Interviewer: A face of β-strands offers a binder shallow hydrophobic patches, backbone edges and scattered charges. How can a nanobody match that mixture on copper/zinc superoxide dismutase (SODC) from Actinoalloteichus?

The target sequence is: MVPTGSKVAVTAWGLWDGRTNIVLGVTGLTPGHAYGAHLHQEPCGDEPEDAGPHYQNEVDPVQPSVDPAYANPENEVWLDFTPDADGEAVAMTSVGWRPTGSERRSVVIHAHHTATGEGEAGTAGERLACVTVRA

The starting nanobody is: QVQLVETGGGLVQAGGSLRLSCAASGNIDDIFMRGWFRQAPGKQRELVAAIYFNGELYYADSVKGRFTISRDNTKGSVYLQMNSLKPEDTAVYYCAAVLFVRSGEDLEYWGRGTQVTVSS

Modelled complex:
Amino acid sequence: MVPTGSKVAVTAWGLWDGRTNIVLGVTGLTPGHAYGAHLHQEPCGDEPEDAGPHYQNEVDPVQPSVDPAYANPENEVWLDFTPDADGEAVAMTSVGWRPTGSERRSVVIHAHHTATGEGEAGTAGERLACVTVRA
Amino acid sequence: QVQLVETGGGLVQAGGSLRLSCAASGNIDDIFMRGWFRQAPGKQRELVAAIYFNGELYYADSVKGRFTISRDNTKGSVYLQMNSLKPEDTAVYYCAAVLFVRSGEDLEYWGRGTQVTVSS
């Protein structure tokens, strides 16, 4: 559950060499709390799950994906952040590929930082907020 | 609604300088980012420089040390000082603003662009 009055912004752009940069900005979240954030396959909908799974450059044949060989910050876009004392953060990441197949996707903020271990990789808990993006 | 207008483009010899200006009008209260993008013929649009809402700056590797982004605290204008210009800096330069949203679609505004041509 995000606090009332929280706000989100996302920008993304491609680089000459085929990389993609993504920047996430947030305000009005809990200072000092570690959040997970990821690019998801689908635009936001009426239900949290409408955003679908994480976008993966190489798609894990086993879904939901929790295998570190697929659910990792090189194969997915991870934007984990910890808001400062004012409840604000800017997170930036770069991946060596460009999302394909759709004009619109989403960035979803989760309740916890992103896990990396076997059987839980890529998980970050409850979906708190969603922004539909053109990435 | 936000409107953005670029000025300051033109023709300059390599090694020279230009200063681009971007004036914003309309409701600019929830700015996440103000930035400059450029697009050369046959290439994708790329972010050249940006100022984020918390004051952090971004520069593309190709312009670091040569370009400086700044803003006017009172008028919502953003500037790009471009020094030591090279022919590869030739492009249409676009000013952009990205706003915070509560949820839903991202909210981006773009200027019409200004041509910068650097001759060798």

Designer: Each trial mutates the incumbent, the best binder so far, and is compared with it. All structures and binding effects here are computed, not measured. Numbering runs sequentially along each chain, with no antibody scheme.

Interviewer: What does Asn54Lys do in CDR2?

Designer: Asn54 only grazes target Val90. The mutation is predicted to improve binding and is carried forward. Lysine forms salt bridges with target Asp84 and Glu88 and rests against Glu88 and Val90, so both charge and added packing may help.

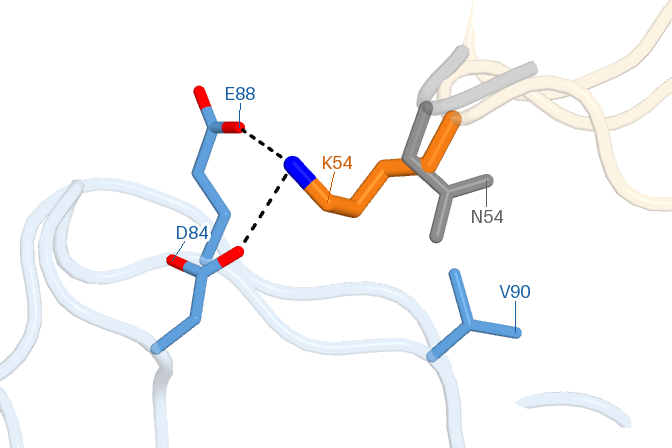
Asn54Lys beside target Asp84, Glu88 and Val90, with the old side chain gray, the new one orange and target residues blue. Dashes in these pictures mark polar contacts in a single prediction; a bond that most other predictions lack is treated as absent in the text.

Interviewer: And Gly104Asp in CDR3?

Designer: Gly104 shares a backbone hydrogen bond with target Thr132. Predicted binding hardly changes, so glycine stays. Aspartate finds no lasting partner and binder Glu105 loses contacts, suggesting that this stretch tolerates some loosening.

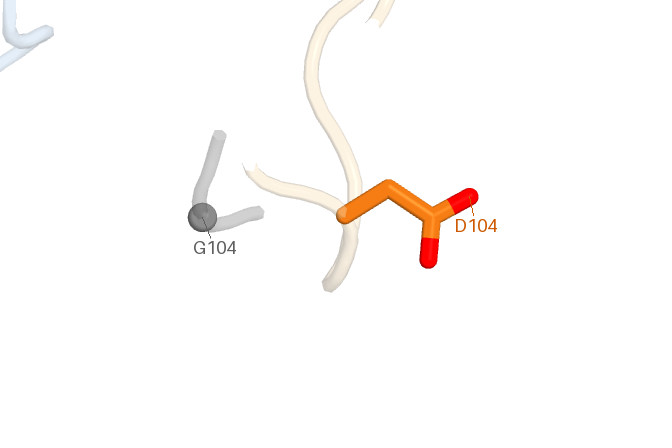
Gly104Asp, with the old binder laid onto the new pose.

Interviewer: What about Phe53Tyr with Lys54Leu?

Designer: Phe53 lies against target Thr27, Glu88 and Val90, beside Lys54's salt bridges. The pair is predicted to leave binding about level and is not kept. Tyrosine adds hydrogen bonds to the target backbone at Val26 and Ala89, while leucine meets Glu88, Ala89 and Val90. These contacts may offset the lost salt bridges.

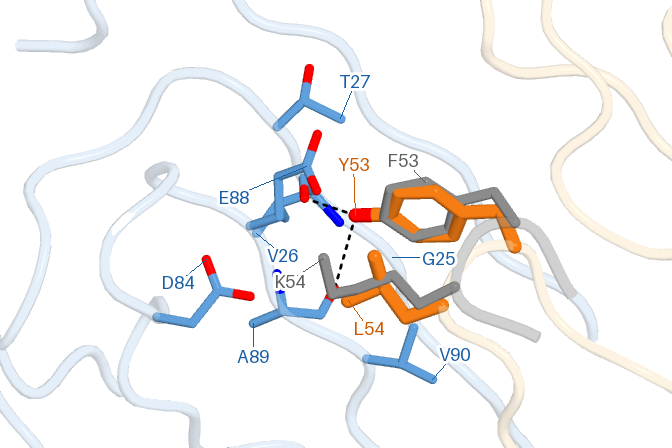
Phe53Tyr and Lys54Leu among target Val26, Thr27, Asp84, Glu88, Ala89 and Val90.

Interviewer: How do Phe100Met and Asp106Tyr fare together?

Designer: Phe100 spans target Lys7 to Ala9 and Gly25 to Thr27, and Asp106 pairs its backbone with target Thr132. No real change in binding is predicted, and the incumbent stands. Methionine covers less surface and CDR3 loses backbone pairing, but tyrosine hydrogen-bonds to the backbone of target Val10. That bond, or new framework contacts with target Trp13 and Trp16, could compensate.

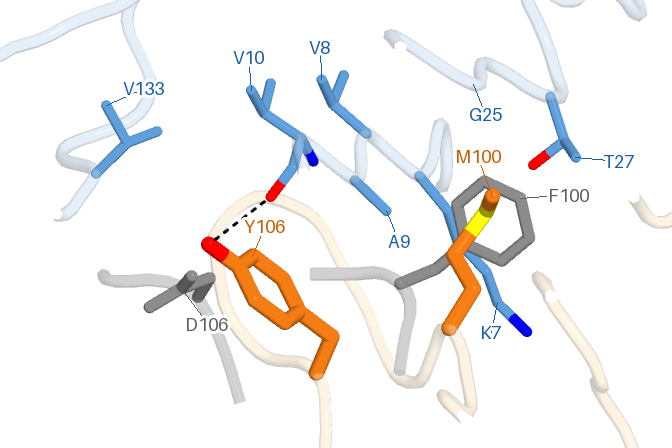
Phe100Met and Asp106Tyr near target Lys7, Ala9, Val10, Thr27 and Val133.

Interviewer: In CDR1, what follows from Phe32Leu?

Designer: Phe32 covers target Ala9, Thr11, Val23, Leu24 and Gly25. Leucine is predicted to impair binding, so phenylalanine remains. Of those contacts, only Ala9 survives. Hydrophobicity alone seems insufficient here, probably because a broad ring can reach across neighbouring strands.

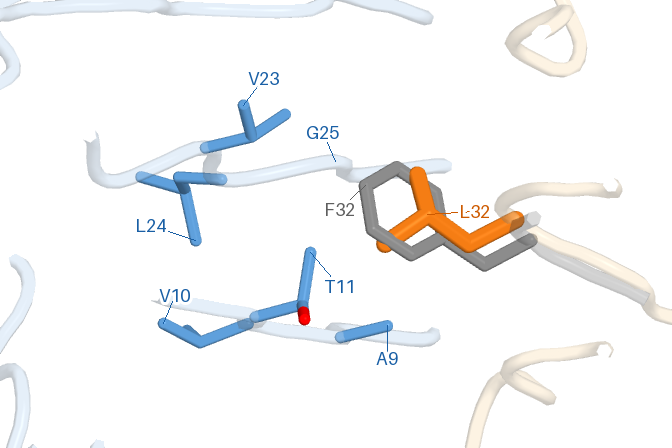
Phe32Leu over target Ala9 to Thr11 and Val23 to Gly25.

Interviewer: And Tyr52Lys in CDR2?

Designer: Tyr52 rests on target Val23 and Met92. This trial is predicted to impair binding and is set aside. Lysine merely brushes those residues and Val90. A plausible cost is placing a charge beside a nonpolar patch with little packing in return.

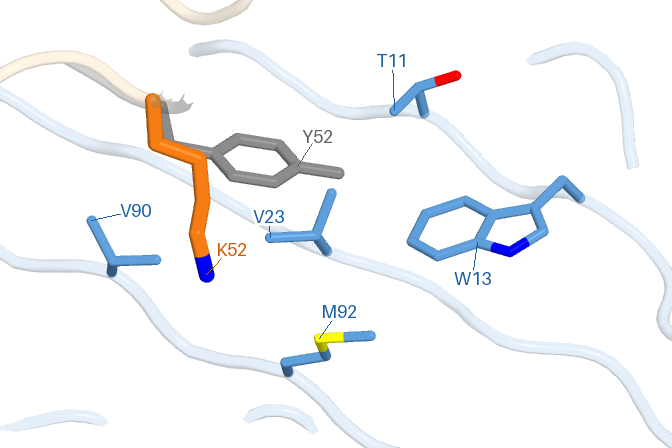
Tyr52Lys near target Val23, Val90 and Met92.

Interviewer: What happens with Phe32Thr plus Glu108Ser?

Designer: Phe32 lies across the strands, and Glu108 forms a salt bridge with target Arg134. Together the mutations are predicted to impair binding severely, and neither is kept. Threonine reaches only target Ala9, and serine has no stable contact. The shrunken coverage recalls Phe32Leu, though the lost salt bridge may contribute too.

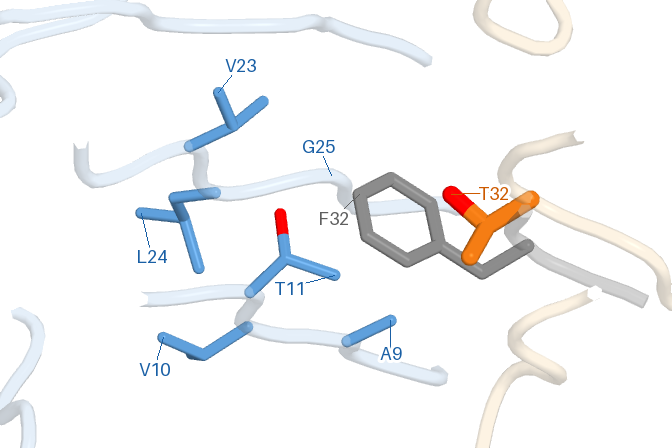
Phe32Thr with target Ala9 to Thr11 and Val23 to Gly25.

Interviewer: How about Arg102Lys in CDR3?

Designer: Arg102 presses against target Lys7, bringing like charges together. Binding is predicted to stay much the same, so arginine remains. Lysine only skims target Ser6 and Lys7, and as it is still positive, it presumably suits this spot no better.

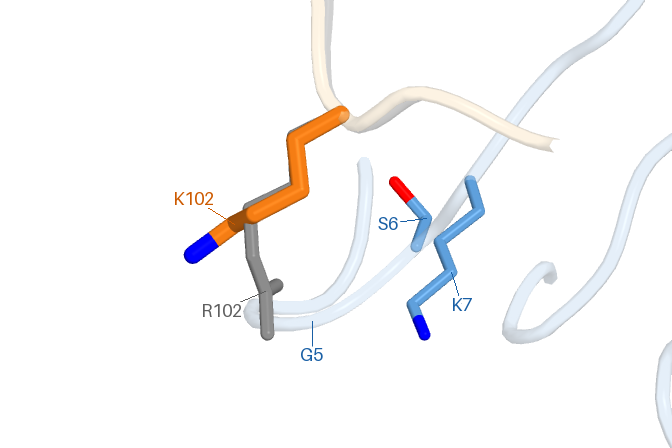
Arg102Lys beside target Gly5, Ser6 and Lys7.

Interviewer: What does Glu105Arg do?

Designer: Glu105 makes salt bridges with target Arg104 and Arg134 and touches Thr132. The charge reversal has little predicted effect on binding and is not adopted. Arginine holds no steady contact, so those bridges may be worth little overall, as is common where water competes for charges.

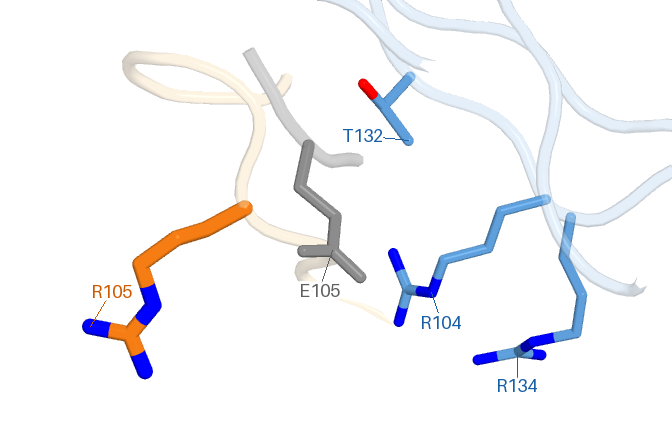
Glu105Arg near target Arg104, Thr132 and Arg134.

Interviewer: And Arg102His with Asp106Ser?

Designer: Arg102 still sits against target Lys7, and Asp106 pairs with the backbone of target Thr132. This combination is predicted to improve binding and becomes the incumbent. Histidine nestles against target Gly5 and Lys7 and hydrogen-bonds to the Ser6 backbone. Serine keeps the Thr132 pairing and adds a bond to the backbone of target Val10. A mostly neutral histidine may ease repulsion while retaining packing, but neither mutation can be credited alone.

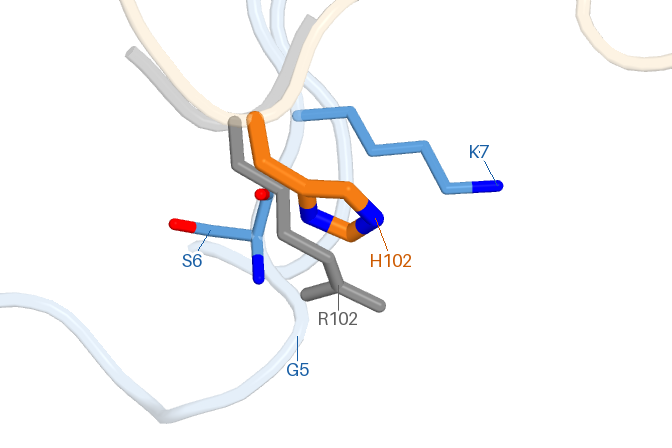
Arg102His beside target Gly5, Ser6 and Lys7.

Interviewer: What comes of Tyr58Phe and Leu99Trp?

Designer: Both old residues make only glancing contact, Tyr58 with target Leu15 and Asn21, and Leu99 with target Val8 and Ala9. Predicted binding is essentially unchanged, and the incumbent holds. Phenylalanine settles against target Leu15, Asn21 and Met92, while tryptophan scarcely reaches Ala9. The contacts do not explain why the extra packing brings no gain.

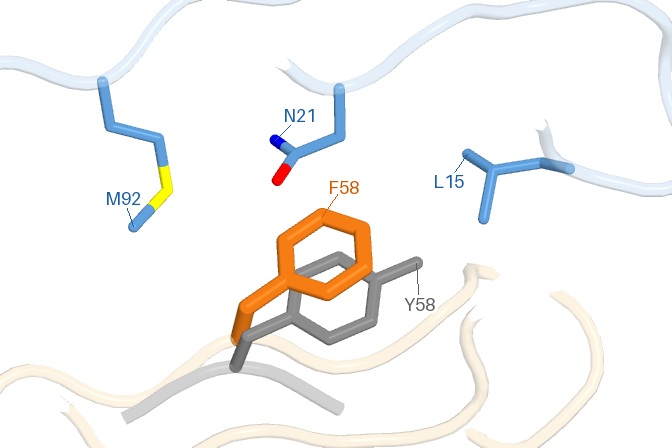
Tyr58Phe with target Leu15, Asn21 and Met92.

Interviewer: How does Phe53Gly with Phe100Ile compare?

Designer: Phe53 covers target Thr27, Glu88 and Val90, and Phe100 bridges the target strands around Val8 and Val26. Replacing both is predicted to impair binding, so the rings stay. Glycine leaves only a faint touch on Val90, and isoleucine loses target Gly25 and Thr27. Reduced packing is the likely cause, though each mutation's share is unknown.

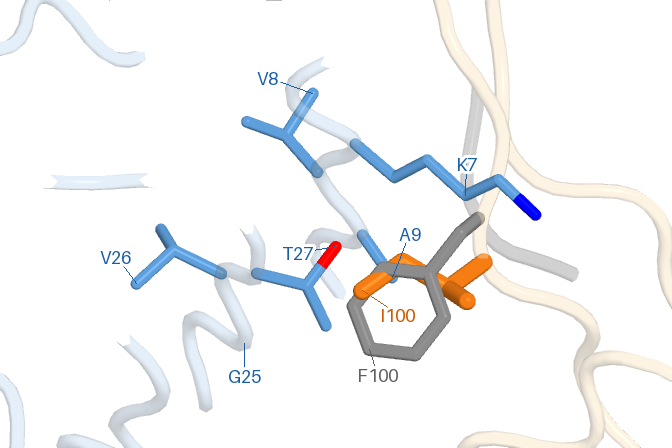
Phe100Ile over target Lys7 to Ala9 and Gly25 to Thr27.

Interviewer: What about Asp30Tyr with Phe53Tyr?

Designer: Asp30 leans on target Lys7 and forms a salt bridge with it, while Phe53 occupies the same patch as before. The pair is predicted to impair binding and is dropped. Tyr30 touches Lys7 without the charge pairing, and Tyr53 keeps its packing and bonds to the backbone of target Val26. Since Tyr53 appears in an earlier neutral trial, the lost salt bridge is the likelier cause, although no variant isolates it.

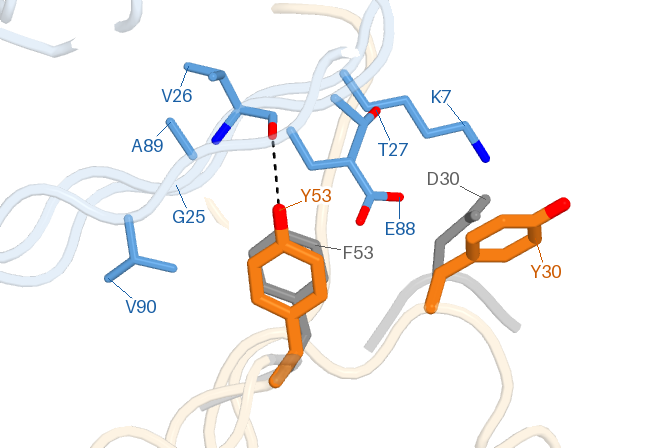
Asp30Tyr and Phe53Tyr with target Lys7, Val26, Thr27, Glu88 and Val90.

Interviewer: And Tyr52Asn with Glu108Lys?

Designer: Tyr52 rests on target Val23 and Met92, while Glu108 has no steady partner in this incumbent. The mutations are predicted to improve binding, and both are carried forward. Asparagine just grazes target Val90, and lysine hydrogen-bonds to target Thr11. Binder Phe32 shifts from target Thr11 and Leu24 toward Val90, and binder Tyr58 and Val101 gain target Met92 and Val131, respectively. The new bond or this repacking may account for the gain. Set beside Tyr52Lys, it suggests that position 52 can spare its ring in this combination and may prefer to stay uncharged.

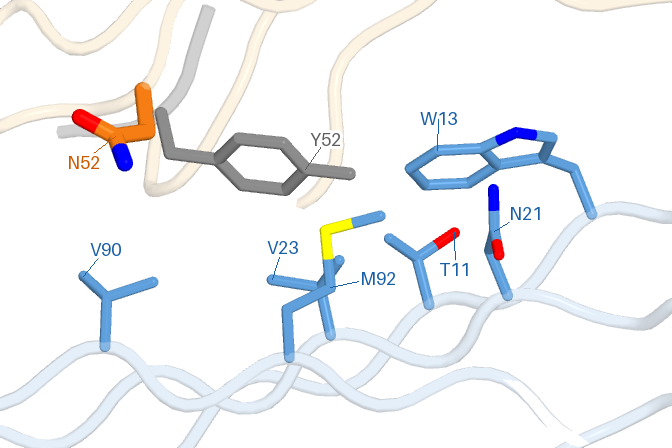
Tyr52Asn near target Val23, Val90 and Met92.

Interviewer: What do Met33Tyr and Phe53His do?

Designer: Met33 touches target Trp13, and Phe53 still covers target Thr27, Glu88 and Val90. They are predicted to impair binding when mutated together, leaving the incumbent in place. Tyrosine keeps Trp13 and adds target Val23, but histidine makes only slight contact with Glu88 and Val90. The smaller, more polar ring may fit poorly, though a cost from Tyr33 is also possible.

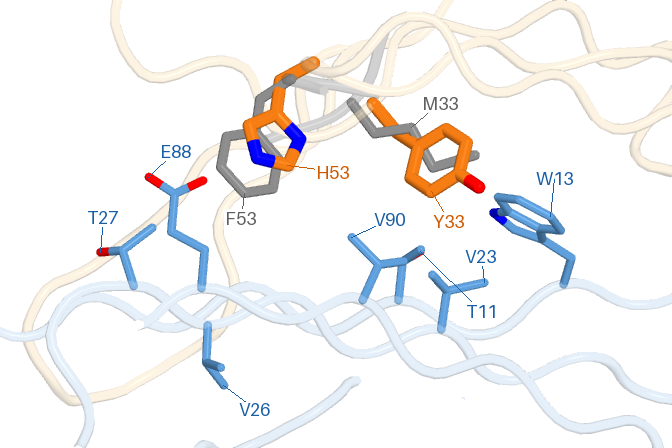
Met33Tyr and Phe53His with target Trp13, Val23, Thr27, Glu88 and Val90.

Interviewer: And Phe32Asp with Met33Tyr?

Designer: Phe32 now covers target Ala9, Val23, Gly25 and Val90, with Met33 against target Trp13. This trial is predicted to impair binding greatly and is discarded. The binder cannot be placed reliably, so no new contacts can be described. Burying a carboxylate on a nonpolar patch would probably be costly, although Met33Tyr is never tested alone.

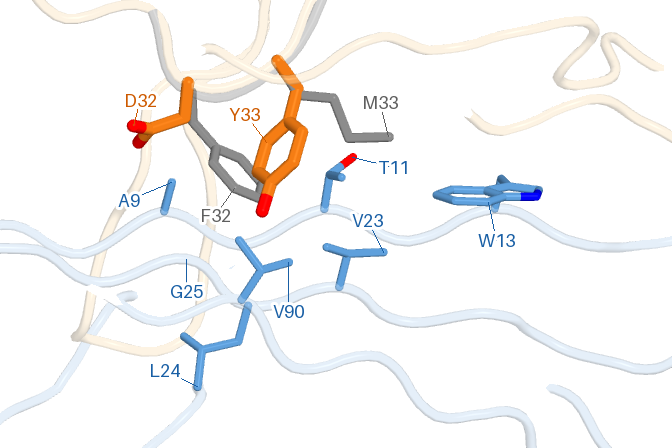
Phe32Asp and Met33Tyr laid onto the earlier design's pose, near target Ala9, Trp13, Val23, Gly25 and Val90.

Interviewer: Which design is best overall?

Designer: It carries Tyr52Asn, Asn54Lys, Arg102His, Asp106Ser and Glu108Lys. It is predicted to bind far better than the starting nanobody, with a confidently modelled interface.

Its sequence is: QVQLVETGGGLVQAGGSLRLSCAASGNIDDIFMRGWFRQAPGKQRELVAAINFKGELYYADSVKGRFTISRDNTKGSVYLQMNSLKPEDTAVYYCAAVLFVHSGESLKYWGRGTQVTVSS

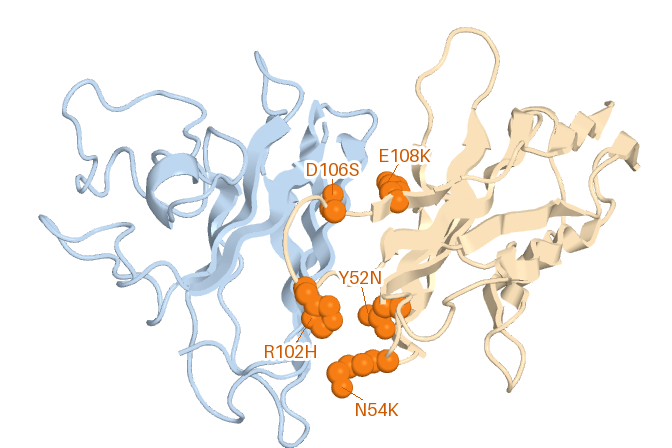
The whole final complex, with the target pale blue, the binder pale orange and side chains that differ from the start as orange spheres.

Interviewer: What does this target want from a binder?

Designer: The predictions favor broad hydrophobic side chains across the strands. The case is clearest for phenylalanine at binder position 32. Paired mutations point to phenylalanine or perhaps tyrosine at 53, and phenylalanine or perhaps methionine at 100. Binder Met33, Phe37 and Leu47 gather around target Trp13, while CDR3 pairs its backbone with target Val8 and Thr132.

Around that core, they favor an acid at binder position 30 facing target Lys7, and lysine at 54 facing target Asp84 and Glu88. Binder His102 with Ser106, and Asn52 with Lys108, are supported only as pairs, each bringing new hydrogen bonds. They argue against smaller or charged residues at 32, lysine at 52 and probably glycine or histidine at 53. Not every contact earns a predicted gain: the salt bridges of binder Glu105 appear dispensable, whereas the ring of Phe32 is worth preserving.